# Replacements in a nanobody modelled against a Suberitida lysozyme

The target was a lysozyme from Suberitida, or possibly one domain of it: MATKPSGPISAKLFHAIMMVESSGDVDAVGDQGKSIGAYQIQEPYWRDATDFKSELTANGETWQDCKGTGSLTYSEKVMQAYMERYATKSRLGHDPKDEDLARIHNGGPNGYKNPNTVQYWVKVKKYL

The starting binder was a nanobody of 112 residues: EVQLVESGGGLVQAGGSLRLSCVASGIVSSLNGMAWYRQPPGNERDWVATIIGDRTFYADSVKGRFTVSRDNAKNTLYLQMNSLEPEDTATYYCWDLKRNIWGQGTLVTVSS

The site combined helical residues of the target (K12, H15, M18, M19, L72 and E76) with a loop bearing G24 and D25. The nanobody met it through CDR2, CDR3 and the framework. Numbering runs sequentially along each chain, without an antibody scheme.

Every effect came from comparing modelled interfaces, so structures and outcomes alike were computed rather than measured. Each variant was built from, and judged against, the parent: the best design up to that point.

## R55→W

The binder's R55, in CDR2, lay against the target's L72 and formed a salt bridge with E76. With tryptophan there, the variant ranked far lower and had no reliable placement. A neutral, bulky ring cannot pair with glutamate as arginine does, a likely cause.

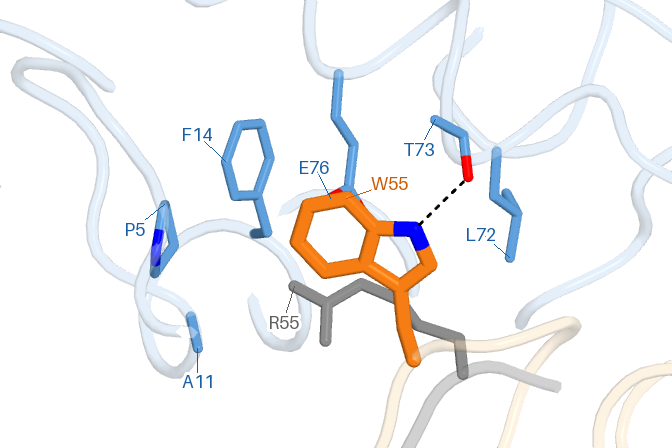
R55→W near the target's L72, T73 and E76, with the old side chain gray, the new one orange and target residues blue. The close-ups each come from a single predicted structure, whose polar contacts are dashed; only those that persist from model to model count as bonds in the text.

## R55→K, F57→S and L97→D

Alongside R55, this variant changed CDR2's F57, which covered the target's H15 and M18, and CDR3's L97, which touched M19. The combination was predicted to be severely damaging, and its pose was uncertain. Losing two hydrophobic side chains may have hurt, but the three effects could not be separated.

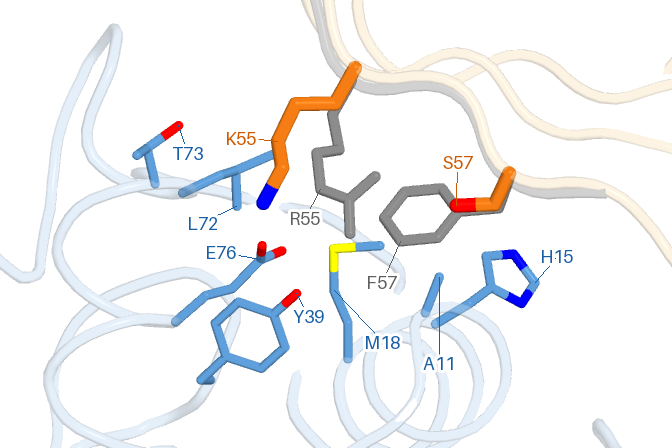
F57→S and R55→K, laid onto the parent's pose, near the target's H15, M18, L72 and E76.

## I52→V, L97→S and N100→Q

In CDR2, I52 sat against the target's M18, G24 and L72. In CDR3, L97 touched M19, while N100 had no lasting contact. This variant ranked far higher and became the parent.

The pose shifted. V52 kept all three partners, S97 hydrogen-bonded to the backbone of the target's S23, and Q100 remained unengaged. The binder's G33 gained a backbone-to-backbone hydrogen bond with G24, and framework residues Y37 and W47 reached the target's Y127, although the binder's W95 left M19. Smaller side chains may have allowed a better seating, but no single replacement could take the credit.

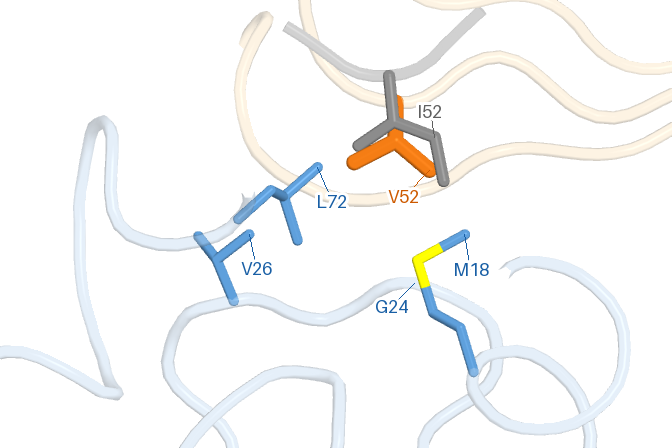
I52→V among the target's M18, G24, V26 and L72.

## L31→T

CDR1's L31 rested on the target's T69. Threonine was predicted to be tolerated, ranking about level, and the parent was kept. The shorter side chain only grazed T69, suggesting that this contact contributed little.

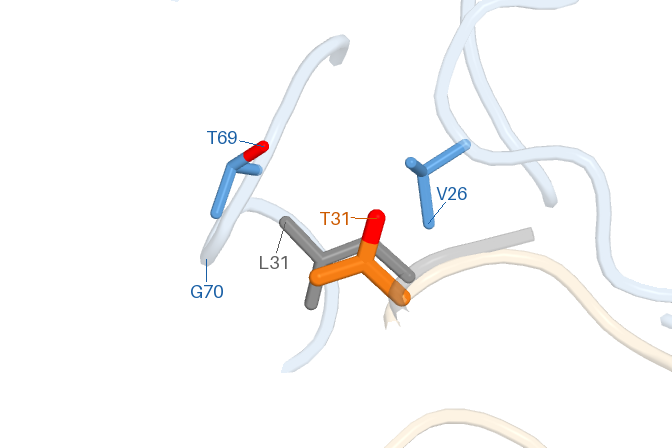
L31→T beside the target's V26, T69 and G70.

## T50→F

T50, in CDR2, hydrogen-bonded to the target's H15 and nestled against H15 and M19. The replacement was predicted to weaken binding greatly, and no dependable pose emerged. Phenylalanine has no hydroxyl and was probably too large for the space.

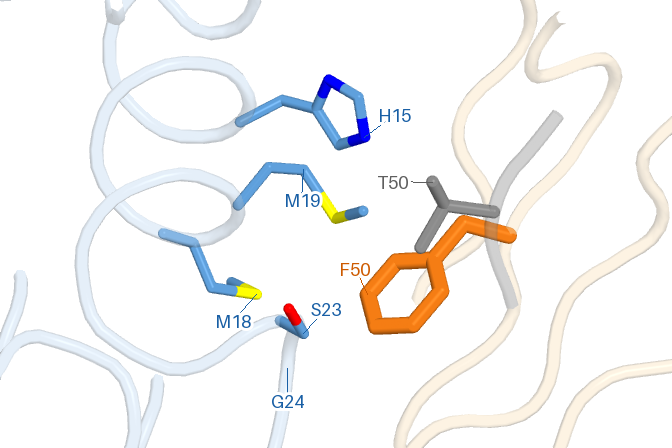
T50→F near the target's H15, M18 and M19.

## F57→Y

The ring of the binder's F57 lay on the target's H15 and M18. Tyrosine was predicted to be advantageous and was carried forward. It touched the same two residues, so the contacts did not explain the gain.

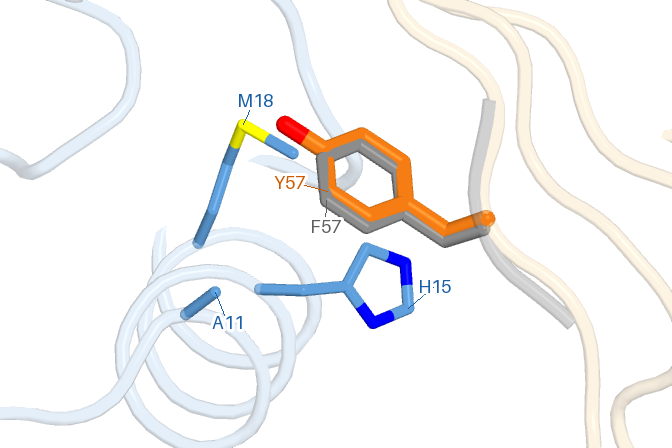
F57→Y beside the target's A11, H15 and M18.

## N32→D

N32, in CDR1, touched the target's D25 and hydrogen-bonded both to it and to the backbone of V26. The aspartate variant ranked higher and became the parent.

D32 itself held no steady contact, but the binder's K98 gained salt bridges with the target's D25 and D27. Perhaps aspartate turned away from this acidic loop and left it to the lysine. A replacement can apparently help by changing what another residue does.

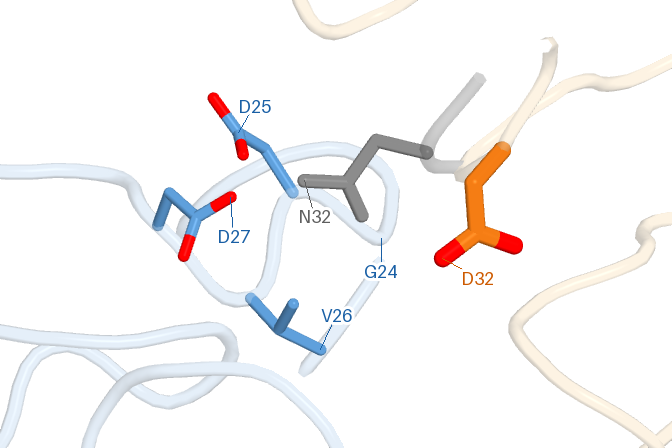
N32→D near the target's D25, V26 and D27.

## S97→F

CDR3's S97 sat against the target's S23 and hydrogen-bonded to its backbone. Phenylalanine ranked far lower. The ring reached M19, S23 and G24, but the hydrogen bond vanished, and the binder's T50, V52 and Y57 lost contact with M19, G24 and M18, respectively. The added bulk seemed to prise CDR2 away.

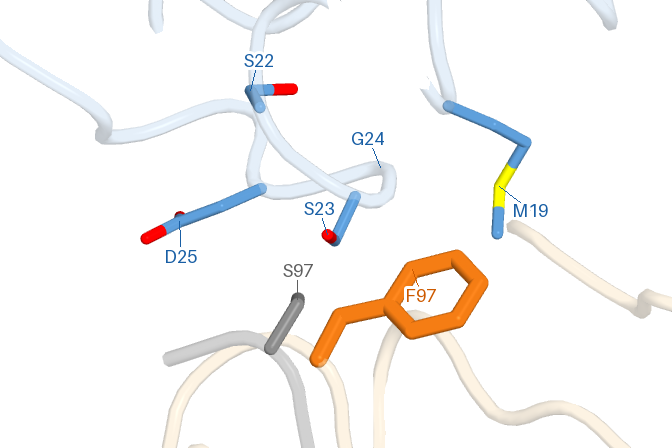
S97→F near the target's M19, S23 and G24.

## R55→Y

In this parent, R55 touched the target's L72, hydrogen-bonded to T73 and paired with E76. Tyrosine was predicted to be highly damaging, leaving the binder's position unresolved. Its hydroxyl probably could not stand in for arginine's charged, branched tip.

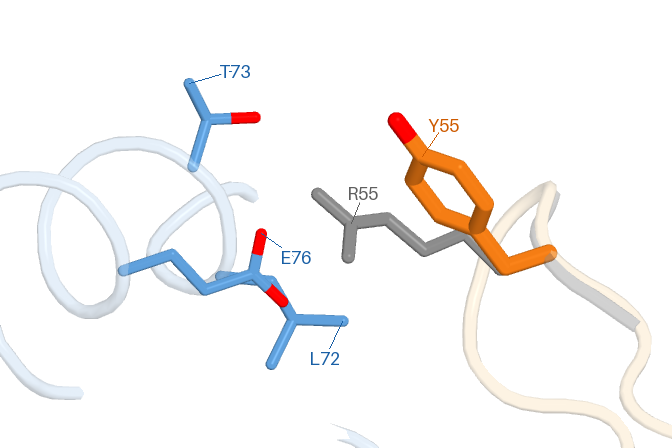
R55→Y, laid onto the parent's pose, near the target's L72, T73 and E76.

## G33→E, R55→N and Y57→F

CDR1's G33 just brushed the target's S23 and G24, R55 held L72, T73 and E76, and Y57 covered H15 and M18. Together the replacements ranked far lower, without a trustworthy pose. The variant gave up a salt bridge, undid an earlier gain and put a negative charge near an acidic loop; any of these may have contributed.

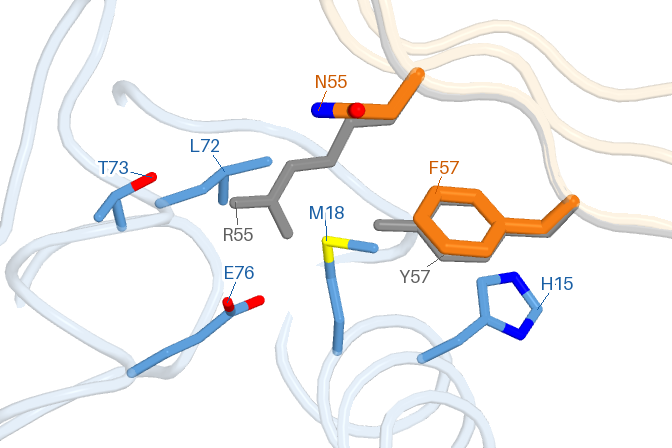
Y57→F and R55→N, laid onto the parent's pose, near the target's H15, M18, T73 and E76.

## W95→N

W95, in CDR3, leaned on the target's S23. Asparagine was predicted to weaken binding sharply. It made no lasting contact, and the binder's K98 lost its salt bridge with D25. The large ring may therefore have braced CDR3 as well as touching the target.

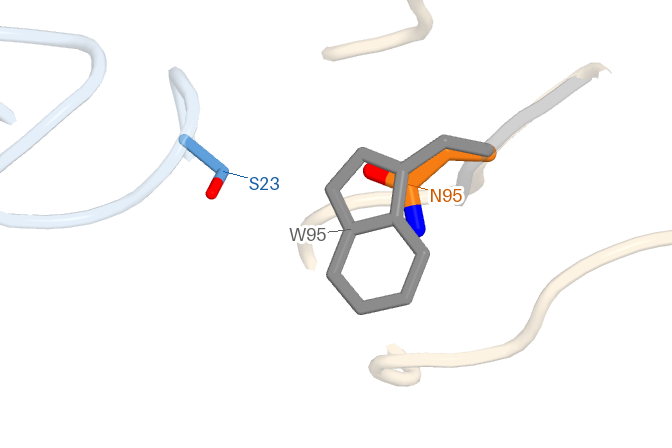
W95→N beside the target's S23.

## R55→K

Here the binder's R55, with its contacts to L72, T73 and E76, was replaced by another positively charged residue. The variant ranked far lower. Lysine kept the L72 contact and the E76 salt bridge but lost the hydrogen bond to T73. Charge alone seemed insufficient, probably because arginine's broad guanidinium group can serve two polar partners at once.

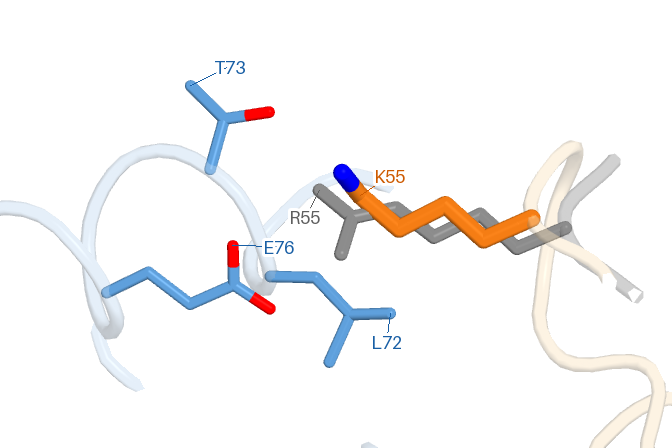
R55→K near the target's L72, T73 and E76.

## V52→I

The binder's V52 touched the target's M18, G24 and L72. Restoring isoleucine ranked lower. It kept M18 and G24 but lost L72, as though the extra carbon fitted this pose less well. That suggested valine had contributed to the earlier triple replacement, though the surroundings had since changed.

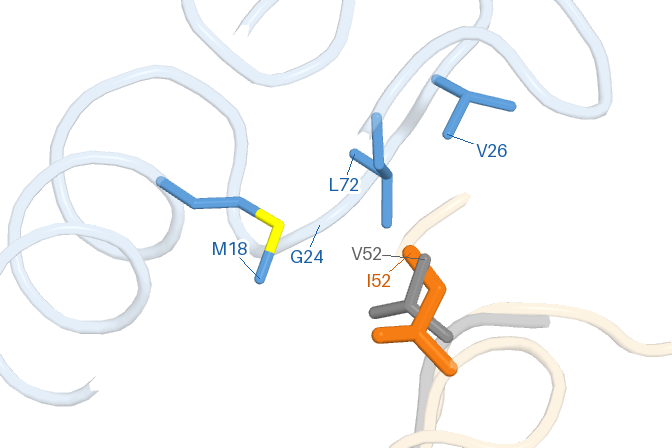
V52→I among the target's M18, G24, V26 and L72.

## K98→Y

CDR3's K98 lay along the target's D25 and formed salt bridges with D25 and D27. A large weakening of binding was predicted for tyrosine, and the complex could not be placed with confidence. The two aspartates most likely needed a positive partner.

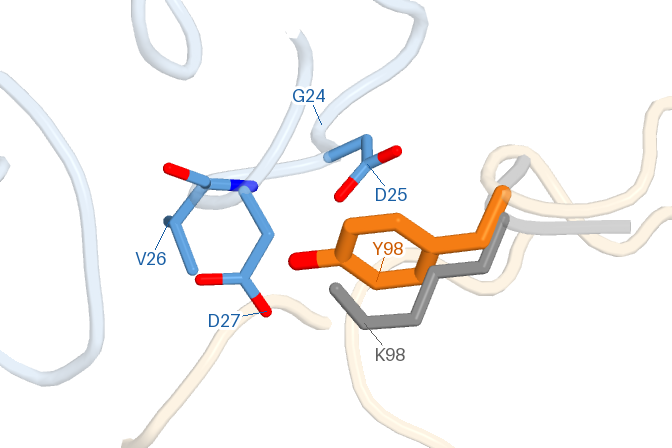
K98→Y, laid onto the parent's pose, near the target's D25 and D27.

## R55→S

Serine took the place of the arginine that spanned the target's L72, T73 and E76. It ranked far lower, with no convincing pose. Short and neutral, it presumably offered neither the reach nor the charge for this helix.

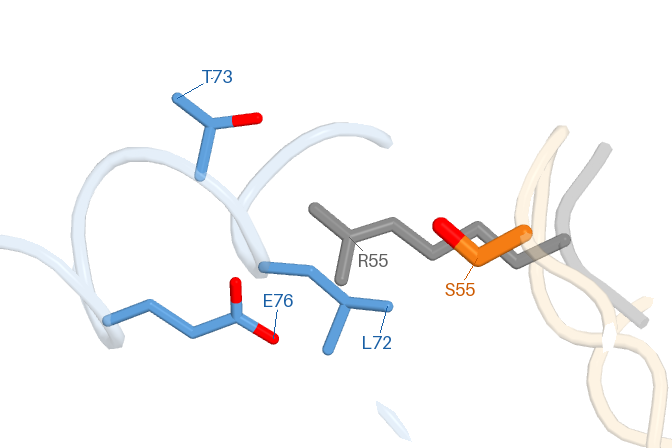
R55→S near the target's L72, T73 and E76.

## R55→N, Y57→I and K98→S

The binder's R55 and K98 supplied salt bridges to the target's E76, D25 and D27, while Y57 covered H15 and M18. Replacing all three was predicted to be very damaging, and the pose became doubtful. Removing both positive charges was a plausible cause, though isoleucine's share remained unknown.

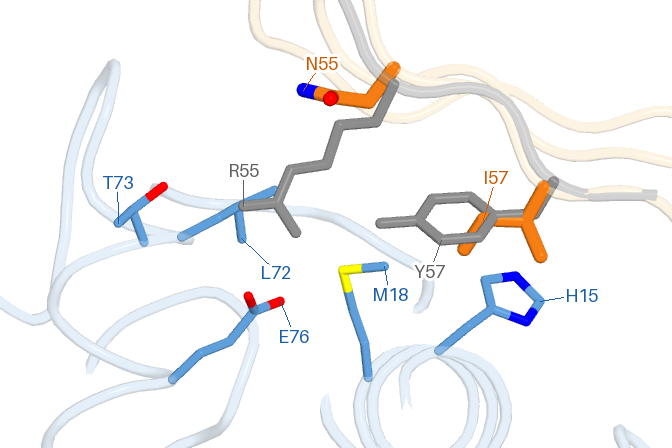
R55→N and Y57→I, laid onto the parent's pose, near the target's H15, M18, T73 and E76.

## G33→W, R55→N and W95→F

The binder's G33 skimmed the target's S23 and G24, W95 rested on S23, and R55 engaged L72, T73 and E76. This variant ranked far lower and found no secure placement. Tryptophan may have crowded the target's loop, but with the arginine also gone, neither aromatic replacement could be judged alone.

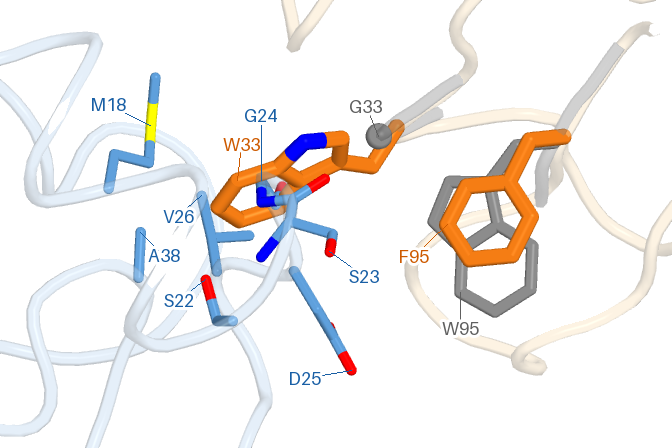
G33→W and W95→F, laid onto the parent's pose, near the target's S23, G24 and D25.

## Y57→S

The binder's Y57 spread across the target's H15 and M18. Serine was predicted to weaken binding. It still touched H15 but no longer M18, suggesting that a hydroxyl without the ring covered too little surface.

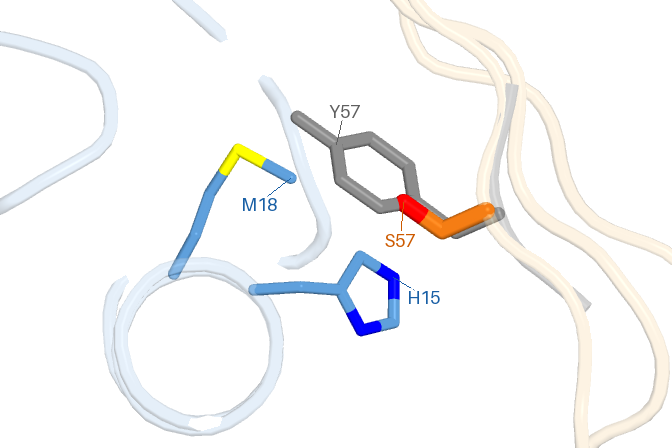
Y57→S beside the target's H15 and M18.

## R55→M, Y57→K and S97→T

R55 held the target's L72, T73 and E76, Y57 lay on H15 and M18, and S97 bonded to the backbone of S23. The combination ranked far lower, with the binding mode left unclear. Methionine's lack of charge could have been enough, so this said little about lysine at 57 or threonine at 97.

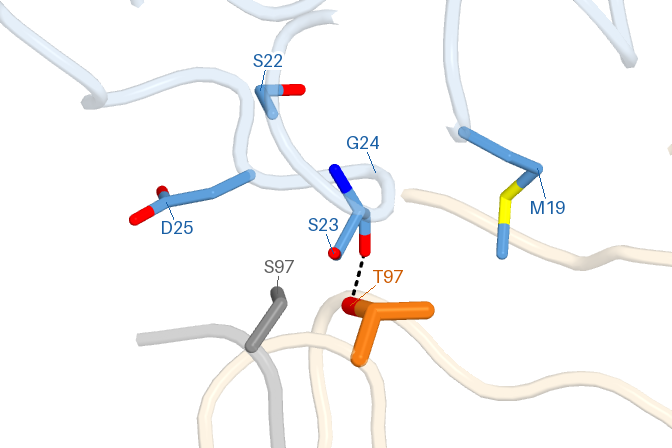
S97→T near the target's M19, S23 and G24.

## What the predictions favored

The best design carried N32→D, I52→V, F57→Y, L97→S and N100→Q. It ranked far higher than the start and had a confidently predicted interface.

Its sequence was: EVQLVESGGGLVQAGGSLRLSCVASGIVSSLDGMAWYRQPPGNERDWVATIVGDRTYYADSVKGRFTVSRDNAKNTLYLQMNSLEPEDTATYYCWDSKRQIWGQGTLVTVSS

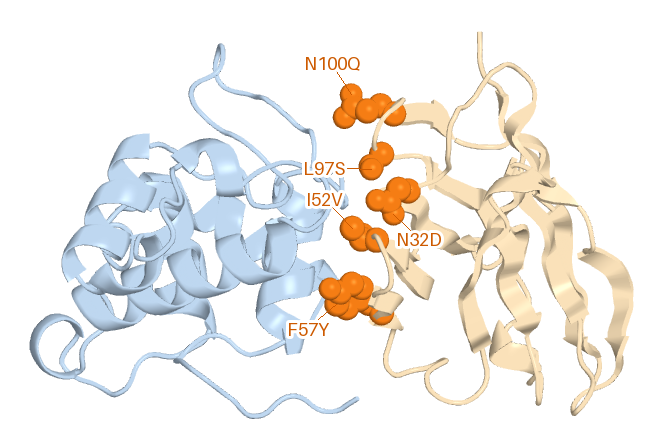
The final complex, with the target pale blue, the binder pale orange and side chains differing from the start as orange spheres.

The predictions favored positive charges facing two acidic parts of the target. Binder position 55 called for arginine against L72, T73 and E76, where even lysine fell far short. Lysine at 98 paired with D25 and D27, apparently helped by aspartate at 32 and tryptophan at 95.

Elsewhere, the favored side chains were closely sized: threonine at 50 to bond with the target's H15, valine at 52 between M18, G24 and L72, tyrosine at 57 over H15 and M18, and serine at 97 against the S23 backbone. The framework's Y37, W47 and D60 added contacts with Y127, H15 and K12, but were never varied.

The changes to avoid, by these predictions, were bulky rings at 50 or 97, much smaller side chains at 57 or 95, and any loss of the arginine at 55 or the positive charge at 98.